# Nanobody design against a Xenorhabdus virulence-associated protein

The target is a virulence-associated protein from Xenorhabdus, possibly a single domain of it.

Target sequence: MTKRMPPHPECYISEEMVHLNMSLKELAQAMDVSPSTIWQLVEGRVAVTPAMAVRLSIALGSTAEMWLRLQEAYTAAIEK

Starting nanobody, numbered sequentially along the chain: QVQLQESGGGLVQPGGSLRLSCAASGRTFNIRSMSWFRQAPGKEREFVAVAYVRLGDTFYADSVQGRFTVSRDDAKNTVYLQMNSLKPEDTAVYYCAIKLEGSPGPEYAYWGQGTQVTVSA

The two are predicted to dock like this:
């Protein structure tokens, strides 16, 4: 591999879920979104939007800015 | 590398049951999740079920909720799909897939070759 990709935000989401012992369905409840939405998010199928970043910060901690910066770093790397 | 081998497919009557298995061999550490997908002729591959390794939780597509159960045997590195109350709409090739810890993006690291399930009178 000639270039290291930054981790997708879903990797950090998954690590925090394990740390907090929070299942997919429990996170969905905490974020007031559907379980299908969380499945898409943790599987890396959707990007972290500003609205989702706020919900993530409330449910998992950190800041909305941090979640958005993780997404931006990943998005920038895959476009080049 | 990891190799995935599905088994347990076949022909079954509507209302019947099948149990699919997917055995993982090779470098089988750091698995985040083991998933089942299916693809019917002329359709896109669709998600069926997932088992997450570290928390042990599961998630299902709406179309199979309550009829299918995914489970894992850690000692054998094997994921199972128990399919009950089968319908003709469940006819497809069923694939297992593995996502590794730390893998970026939506791609699955390894896929099996698939096993045919046919639900017909």
């Amino acid at each position: 591999m000639t270039k290291r990709m930054p981790p997708h935000p879903e990797c950090y989401i998954s690590e925090e879920m394990v740390h907090l012992n929070m299942s997919l369905k429990e996170l969905a409840q905490a974020m007031d979104v559907s379980p299908s939405t969380i499945w898409q998010l943790v599987e890396g199928r959707v990007a972290v939007t500003p609205a989702m970043a706020v919900r993530l910060s409330i449910a998992l901690g950190s800041t909305a800015e941090m979640w958005l910066r993780l997404q931006e770093a990943y998005t920038a790397a895959i476009e080049k | 590398q990891v190799q995935l081998q599905e088994s347990g497919g076949g022909l079954v009557q509507p209302g019947g049951s099948l149990r699919l298995s997917c055995a993982a061999s090779g470098r089988t550490f750091n698995i985040r999740s083991m998933s089942w997908f299916r693809q019917a002729p002329g359709k896109e591959r669709e998600f069926v079920a997932v088992a997450y390794v570290r928390l042990g939780d599961t998630f299902y597509a709406d179309s199979v909720q309550g009829r299918f159960t995914v489970s894992r045997d850690d000692a054998k590195n094997t994921v199972y799909l128990q399919m009950n109350s089968l319908k003709p709409e469940d006819t497809a090739v069923y694939y297992c897939a593995i996502k590794l810890e730390g893998s970026p993006g939506p791609e699955y690291a390894y896929w099996g070759q698939g096993t045919q399930v046919t639900v017909s009178a």

The structures and binding effects described here may be plausible, but all are computed and none is measured.

## The acidic patch and the Trp39 surface

With Arg32→Tyr/Tyr108→Arg, the binder is expected to bind far less tightly. In the starting design, Arg32 in CDR1 forms a salt bridge with target Glu10, and Tyr108 in CDR3 hydrogen-bonds to target Glu43. The variant cannot be placed reliably, so disruption of these polar pairings is only an inference.

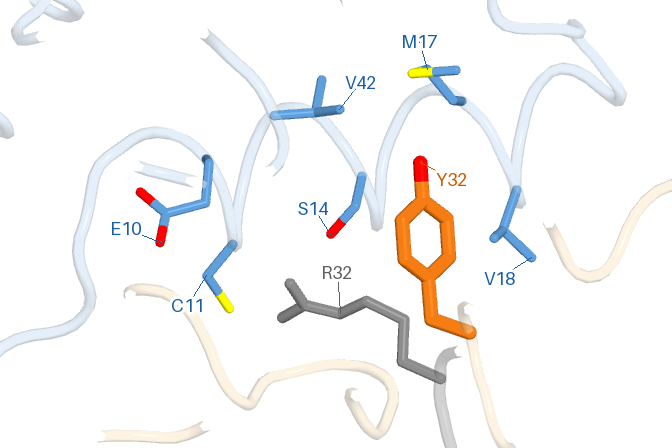
Arg32→Tyr near target Glu10, Ser14 and Val42, with the old side chain gray, the new one orange and the target's residues blue. Each close-up shows one of several predicted models, with close polar atoms joined by dashes; only those that persist from model to model count as bonds in the text.

Scoring Phe59→Trp/Pro106→Leu suggests essentially unchanged binding. In CDR2, Trp59 keeps the phenylalanine's contacts with target Pro35, Ser36 and Trp39 but loses Leu24, while Leu106 in CDR3 reaches target Arg45 as well as Gly44. Binder Tyr52 also trades target Leu24 for Trp39. The gains and losses may cancel, and the starting sequence remains the working design.

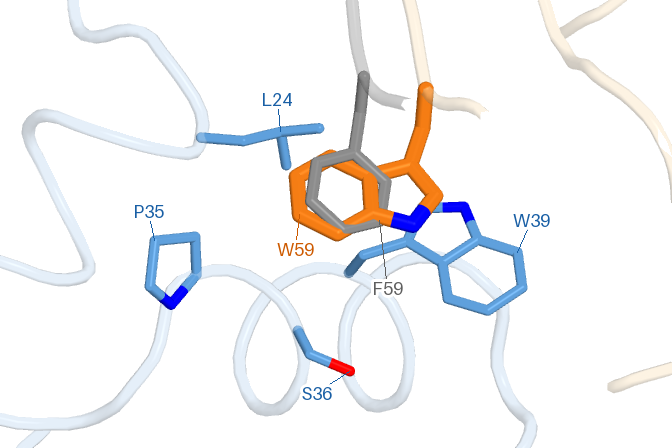
Phe59→Trp beside target Leu24, Pro35, Ser36 and Trp39.

Given Arg32→Tyr/Gly105→Ser, the model expects diminished binding. Tyr32 rests against target Ser14 instead of pairing with Glu10, and Ser105 in CDR3, like the glycine, only grazes the target. Binder Arg54 also loses its salt bridge to target Glu15. The lost charge pairs are a likely cost on this acidic surface.

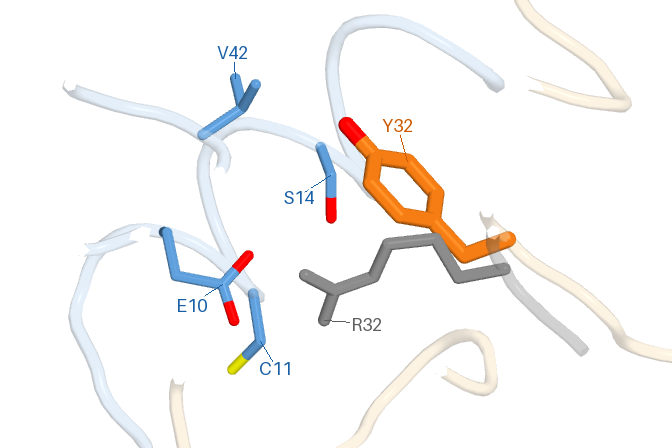
Arg32→Tyr with target Glu10, Cys11, Ser14 and Val42.

If Phe59→Tyr/Pro104→Trp is introduced, predicted binding improves. Tyr59 keeps the ring's contacts with target Leu24, Pro35, Ser36 and Trp39. In CDR3, where Pro104 made only glancing contact, Trp104 lies against target His8, Glu10 and Cys11. The added packing may help, though neither mutation is tested alone. Both enter the working design.

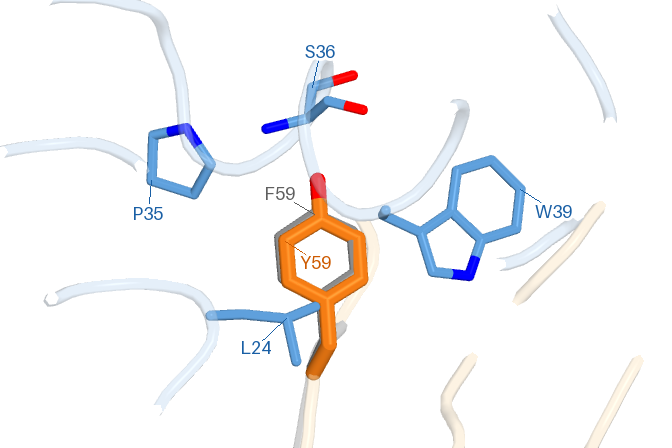
Phe59→Tyr against target Leu24, Pro35, Ser36 and Trp39.

## Around target Glu10 and Glu43

Of the working design and the Arg32→Lys/Lys99→Arg variant, the better predicted binder is the working design. Lys32 keeps the salt bridge to target Glu10 and adds hydrogen bonds to Ser14 and the Val42 backbone, while Arg99 in CDR3 still holds target Glu43. However, binder Trp104 leaves target Cys11, binder Pro106 leaves target Gly44, and the binder's Gly105 backbone loses its hydrogen bond to target Glu10. The cost may lie in how this version of the loop sits.

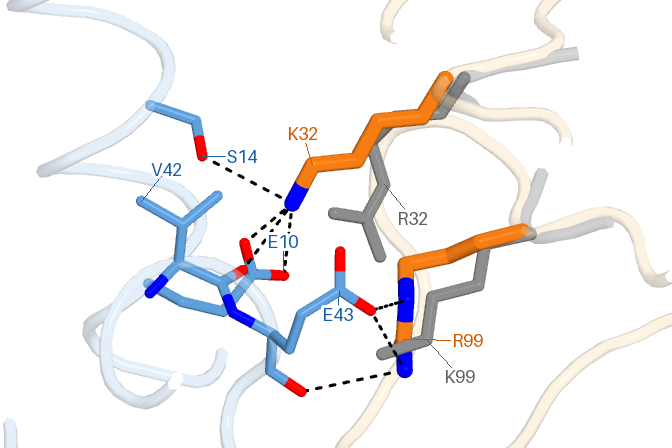
Arg32→Lys/Lys99→Arg among target Glu10, Ser14, Val42 and Glu43.

As for Lys99→Arg/Gly105→Glu, the binder is predicted to bind about as well as before. Arg99 moves its salt bridge from target Glu43 to Glu10 and hydrogen-bonds to the Val42 backbone. Glu105 gives up the glycine's backbone bond to target Glu10 and just brushes Tyr74. This looks like an even exchange of polar contacts, and neither mutation is kept.

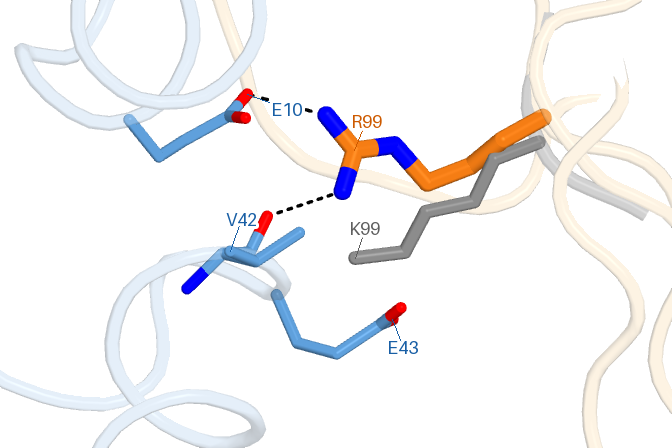
Lys99→Arg with target Glu10, Val42 and Glu43.

## The CDR2 face and the CDR3 flank

With Arg54→Asn/Tyr59→Ile/Lys99→Asn/Tyr108→Phe, binding is expected to be much weaker. The mutations remove the charges that pair with target Glu15 and Glu43, the hydroxyl that bonds to Glu43, and the ring that lies on Trp39. No dependable complex emerges, so the loss cannot be divided among them.

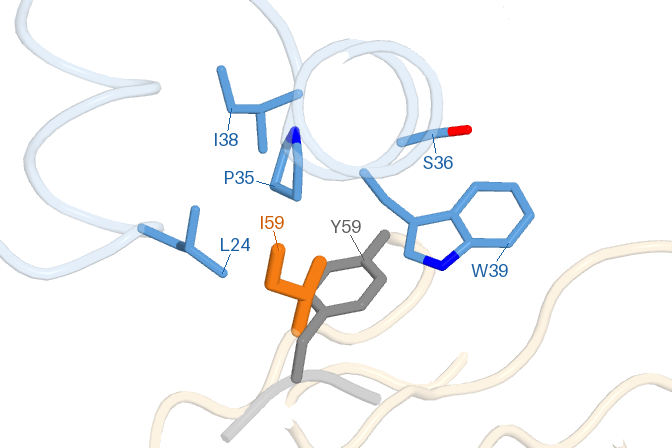
Tyr59→Ile near target Leu24, Pro35 and Trp39.

Scoring Gly56→Arg/Trp104→Pro suggests little change in binding. Position 56 in CDR2 makes no lasting contact with either side chain. Pro104 touches target Tyr74 in place of the tryptophan's His8, Glu10 and Cys11, while binder Arg32 gains hydrogen bonds to target Ser14 and the Val42 backbone. The large ring seems dispensable in this combination, but the working design stays as it is.

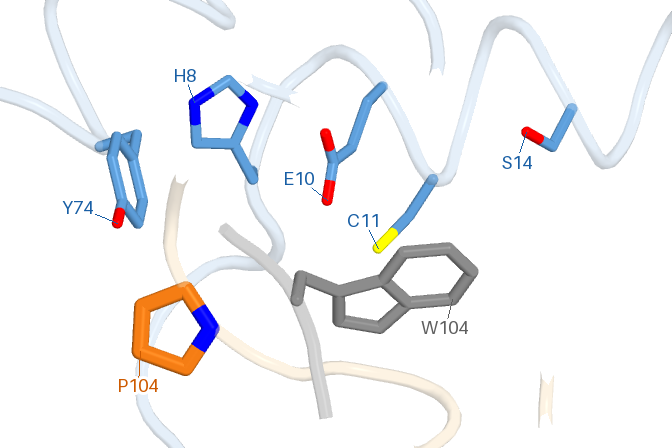
Trp104→Pro with target His8, Glu10, Cys11 and Tyr74.

Given Leu55→His/Asp57→Val/Tyr59→Gln/Pro106→Phe, the model expects greatly diminished binding and finds no convincing placement. In the working design, Leu55 in CDR2 sits on target Met17 and Val18, and binder Asp57 hydrogen-bonds to the target's Leu24 backbone. Polar residues at 55 and 59 may suit their largely nonpolar partners poorly, and a valine side chain cannot hydrogen-bond. Phe106 also adds bulk where proline meets target Gly44.

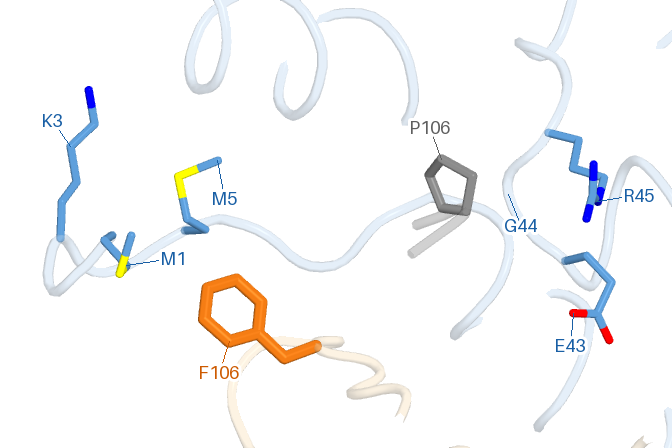
Pro106→Phe, laid onto the earlier design's pose, near target Met5, Gly44 and Arg45.

If Arg32→Ile/Lys99→Tyr is introduced, the prediction is severe impairment. Neither new side chain carries the positive charge that paired with target Glu10 or Glu43. That is a plausible cause, although the variant's own contacts are too uncertain to read.

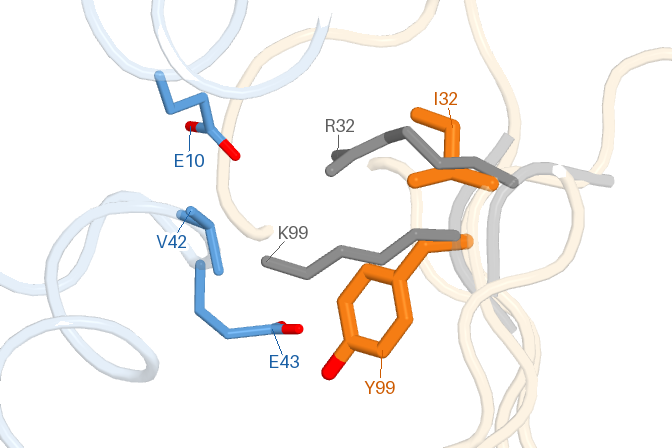
Arg32→Ile/Lys99→Tyr, superimposed on the earlier design's pose, with target Glu10, Val42 and Glu43.

Between the working design and the Pro106→Met/Tyr108→Phe variant, the prediction favors the working design. Met106 leans on target Arg45 instead of Gly44. Phe108 lacks the hydroxyl that bonded to target Glu43 and now hardly reaches that residue. Either change could account for the decline, which new hydrogen bonds from binder Arg32 do not offset.

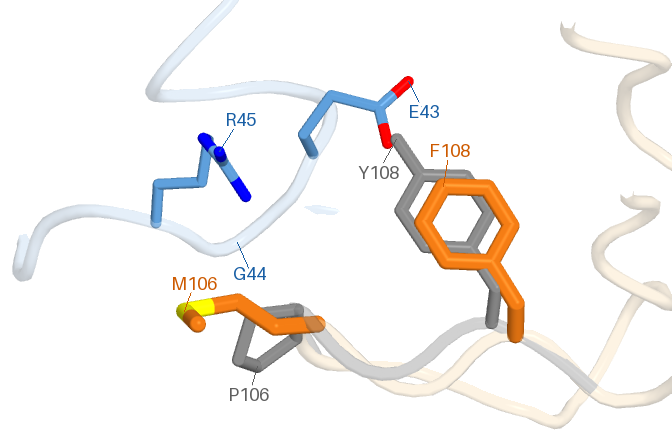
Pro106→Met/Tyr108→Phe beside target Glu43, Gly44 and Arg45.

As for Tyr52→Phe/Tyr59→Phe/Gly105→Ser/Pro106→Arg, modelled binding ends up far worse. Tyr52 in CDR2 normally touches target Leu24 and hydrogen-bonds to Glu43, a bond phenylalanine cannot make. Replacing the adjacent glycine and proline could also reshape CDR3. Without a trustworthy pose, both explanations are tentative.

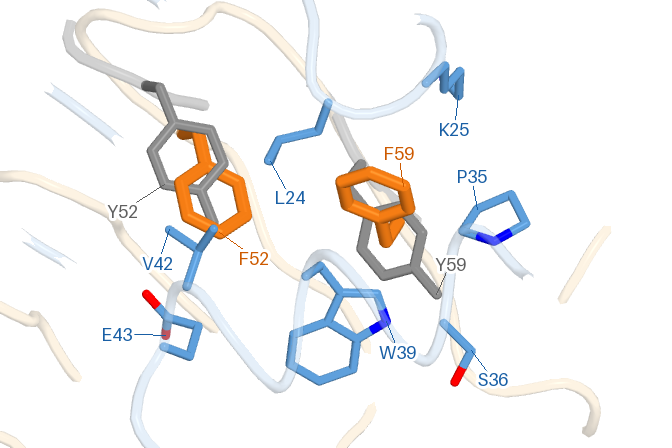
Tyr52→Phe/Tyr59→Phe near target Leu24, Trp39 and Glu43.

With Tyr52→Arg/Pro106→Gln, the binder is expected to hold the target much less tightly, and its position is unresolved. Arginine could in principle pair with target Glu43, but may not reproduce the ring's fit against Leu24. Glutamine meanwhile removes the rigid proline beside target Gly44.

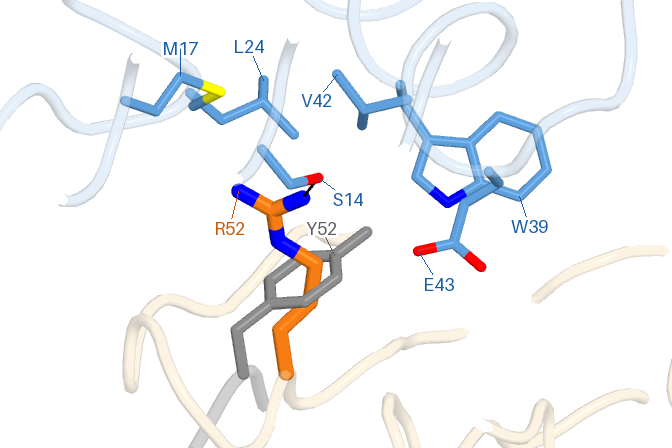
Tyr52→Arg with target Leu24, Trp39, Val42 and Glu43.

## The target's N-terminal loop and the Met17–Leu24 stretch

Scoring Arg32→Lys/Lys99→Arg/Trp104→Pro/Gly105→Glu suggests better binding. Lys32 pairs with target Glu10 and bonds to Ser14, while binder Arg99 bridges both target Glu10 and Glu43. Pro104 exchanges the tryptophan's packing for contact with target Met5 and a backbone-to-backbone hydrogen bond with His8. Glu105 lies against target Tyr74 and hydrogen-bonds to it. Each mutation has appeared in a pair that brought no gain, so the benefit seems to depend on the combination. All four join the working design.

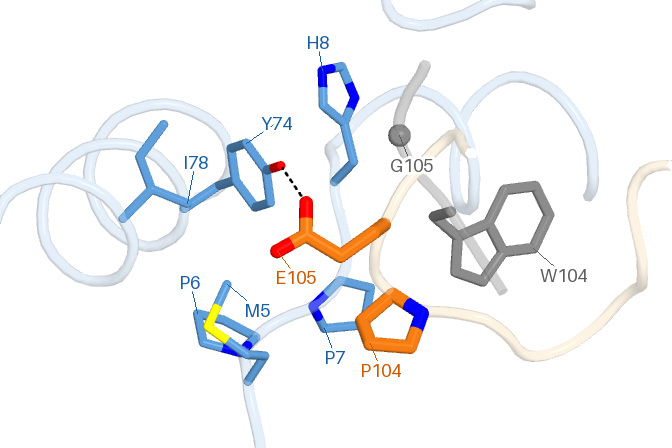
Trp104→Pro/Gly105→Glu, with the old binder laid onto the new pose, near target Met5, His8 and Tyr74.

Given Val50→Thr/Leu55→Phe/Pro104→Asp/Pro106→Lys, the model expects sharply reduced binding, with no reliable arrangement of the complex. Val50 in CDR2 only skims target Trp39 and Glu43. A ring at 55 may fit target Met17 and Val18 less well than leucine, and losing both prolines may loosen CDR3 where it meets target Met5, His8 and Gly44.

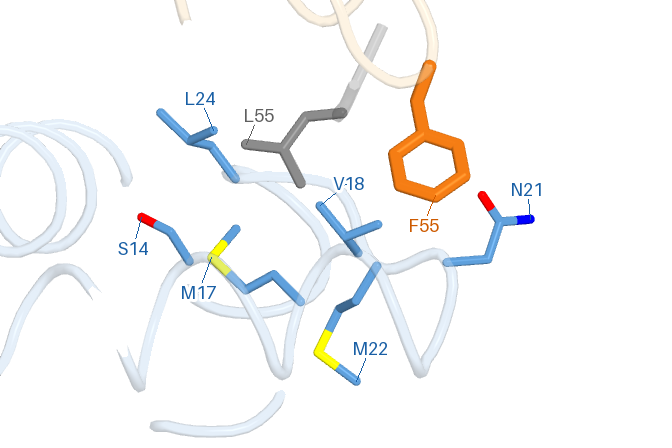
Leu55→Phe, overlaid on the earlier design's pose, beside target Met17, Val18 and Leu24.

If Gly56→Arg/Ser103→Lys is introduced, the computed verdict is improvement, and both mutations are carried forward. The contacts do not explain it. Position 56 still has no stable partner, position 103 in CDR3 still only brushes target Cys11, and binder Glu105 loses its hydrogen bond to target Tyr74. Longer-range attraction to the acidic site is one possibility.

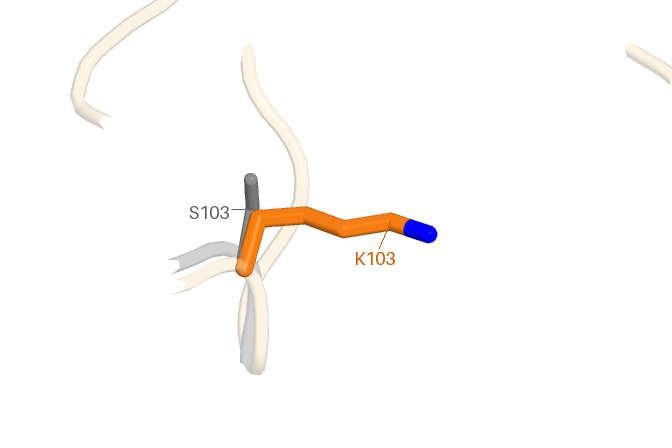
Ser103→Lys, with no target residue close enough to be drawn.

Of the working design and the Leu55→Tyr/Pro106→Asn variant, the working design is by far the better predicted binder. Tyr55 keeps target Met17 and Val18, reaches Leu24 and hydrogen-bonds to Ser14. Asn106, however, leaves target His8 and Gly44 for Arg45, and binder Pro104 and Glu105 lose their hold on target Met5, His8 and Tyr74. The extra CDR2 contacts apparently cannot make up for those lost from CDR3.

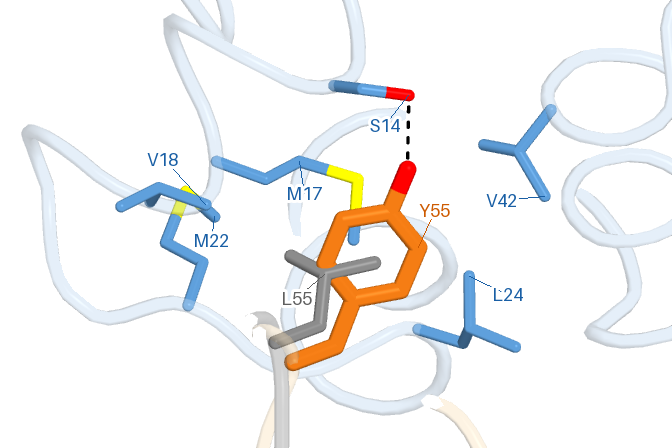
Leu55→Tyr among target Ser14, Met17, Val18 and Leu24.

As for Asp57→Asn/Pro104→Leu, predicted binding ends up much worse. Asn57 retains the aspartate's contacts with target Ser23 and Leu24, though not its charge. Leu104 still touches target Met5 but loses the backbone bond to His8, which proline's rigidity may support in this version of the loop. Such modest contact changes only partly explain so large a drop.

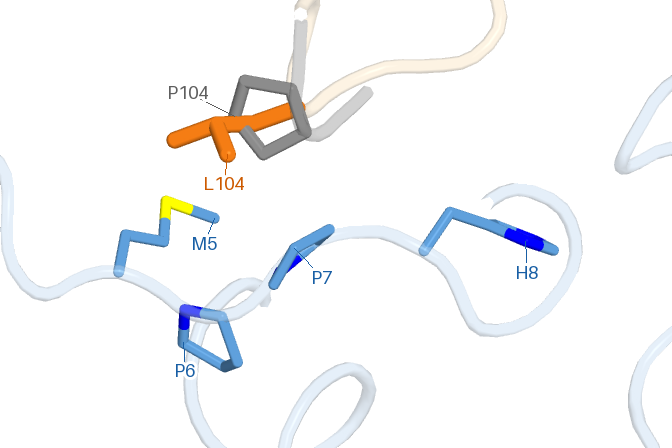
Pro104→Leu beside target Met5, Pro6, Pro7 and His8.

With Tyr52→Asn/Pro104→Asn, the binder is expected to bind far more weakly. Asn52 still bonds to target Glu43 but rests on Trp39 instead of Leu24 and Val42. Asn104 leaves target Met5 and His8 for Thr2. The whole binder shifts, gaining some contacts but separating its Phe47, Leu55 and Asp57 from target Trp39, Val18 and Ser23, respectively. Keeping the hydrogen bond does not appear sufficient to preserve the fit.

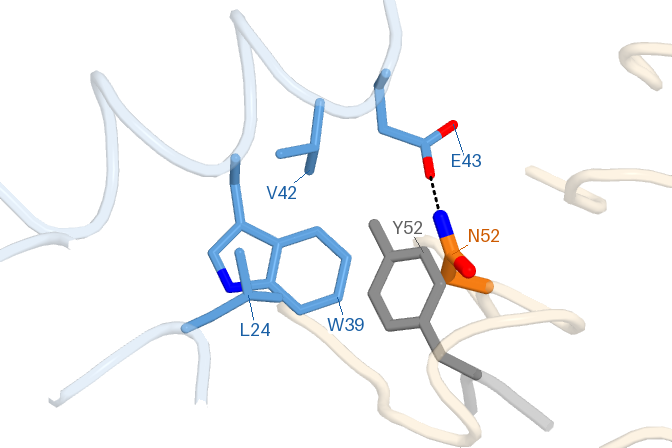
Tyr52→Asn with target Leu24, Trp39, Val42 and Glu43.

## The whole interface

The best design carries Arg32→Lys/Gly56→Arg/Phe59→Tyr/Lys99→Arg/Ser103→Lys/Gly105→Glu, with position 104 back at proline. It is predicted to bind far better than the starting nanobody, and its interface is modelled with confidence.

Final sequence: QVQLQESGGGLVQPGGSLRLSCAASGRTFNIKSMSWFRQAPGKEREFVAVAYVRLRDTYYADSVQGRFTVSRDDAKNTVYLQMNSLKPEDTAVYYCAIRLEGKPEPEYAYWGQGTQVTVSA

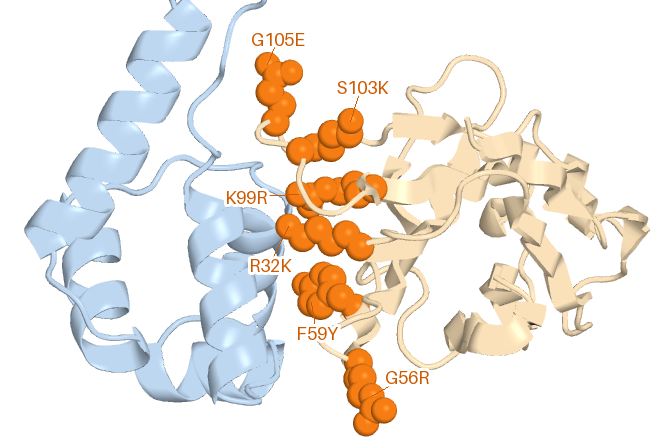
The final complex, with the target pale blue, the binder pale orange and the side chains that differ from the start as orange spheres.

The predictions favor positive side chains facing the target's glutamates: binder Lys32 at Glu10, Arg54 at Glu15, and Arg99 between Glu10 and Glu43. They also favor tyrosines at binder positions 52 and 108, which hydrogen-bond to target Glu43.

For packing, the preferred binder sets an aromatic ring at 59 and framework Phe47 against target Trp39, and Leu55 against target Met17 and Val18. Its Asp57 bonds to the target's Leu24 backbone. In CDR3, alongside Lys32 and Arg99, the run of Pro104, Glu105 and Pro106 fits target Met5, His8, Tyr74 and Gly44. Basic residues at binder positions 56 and 103 are favored as a pair, despite making little direct contact.

The predictions argue against removing the charge at binder positions 32 or 99, replacing Tyr52, Leu55, Asp57 or Tyr108, or giving up the ring at 59. No variant replacing Pro106 improves predicted binding. Because all these mutations were made in groups, the preferences depend on context, and additional contacts alone do not signal a better design.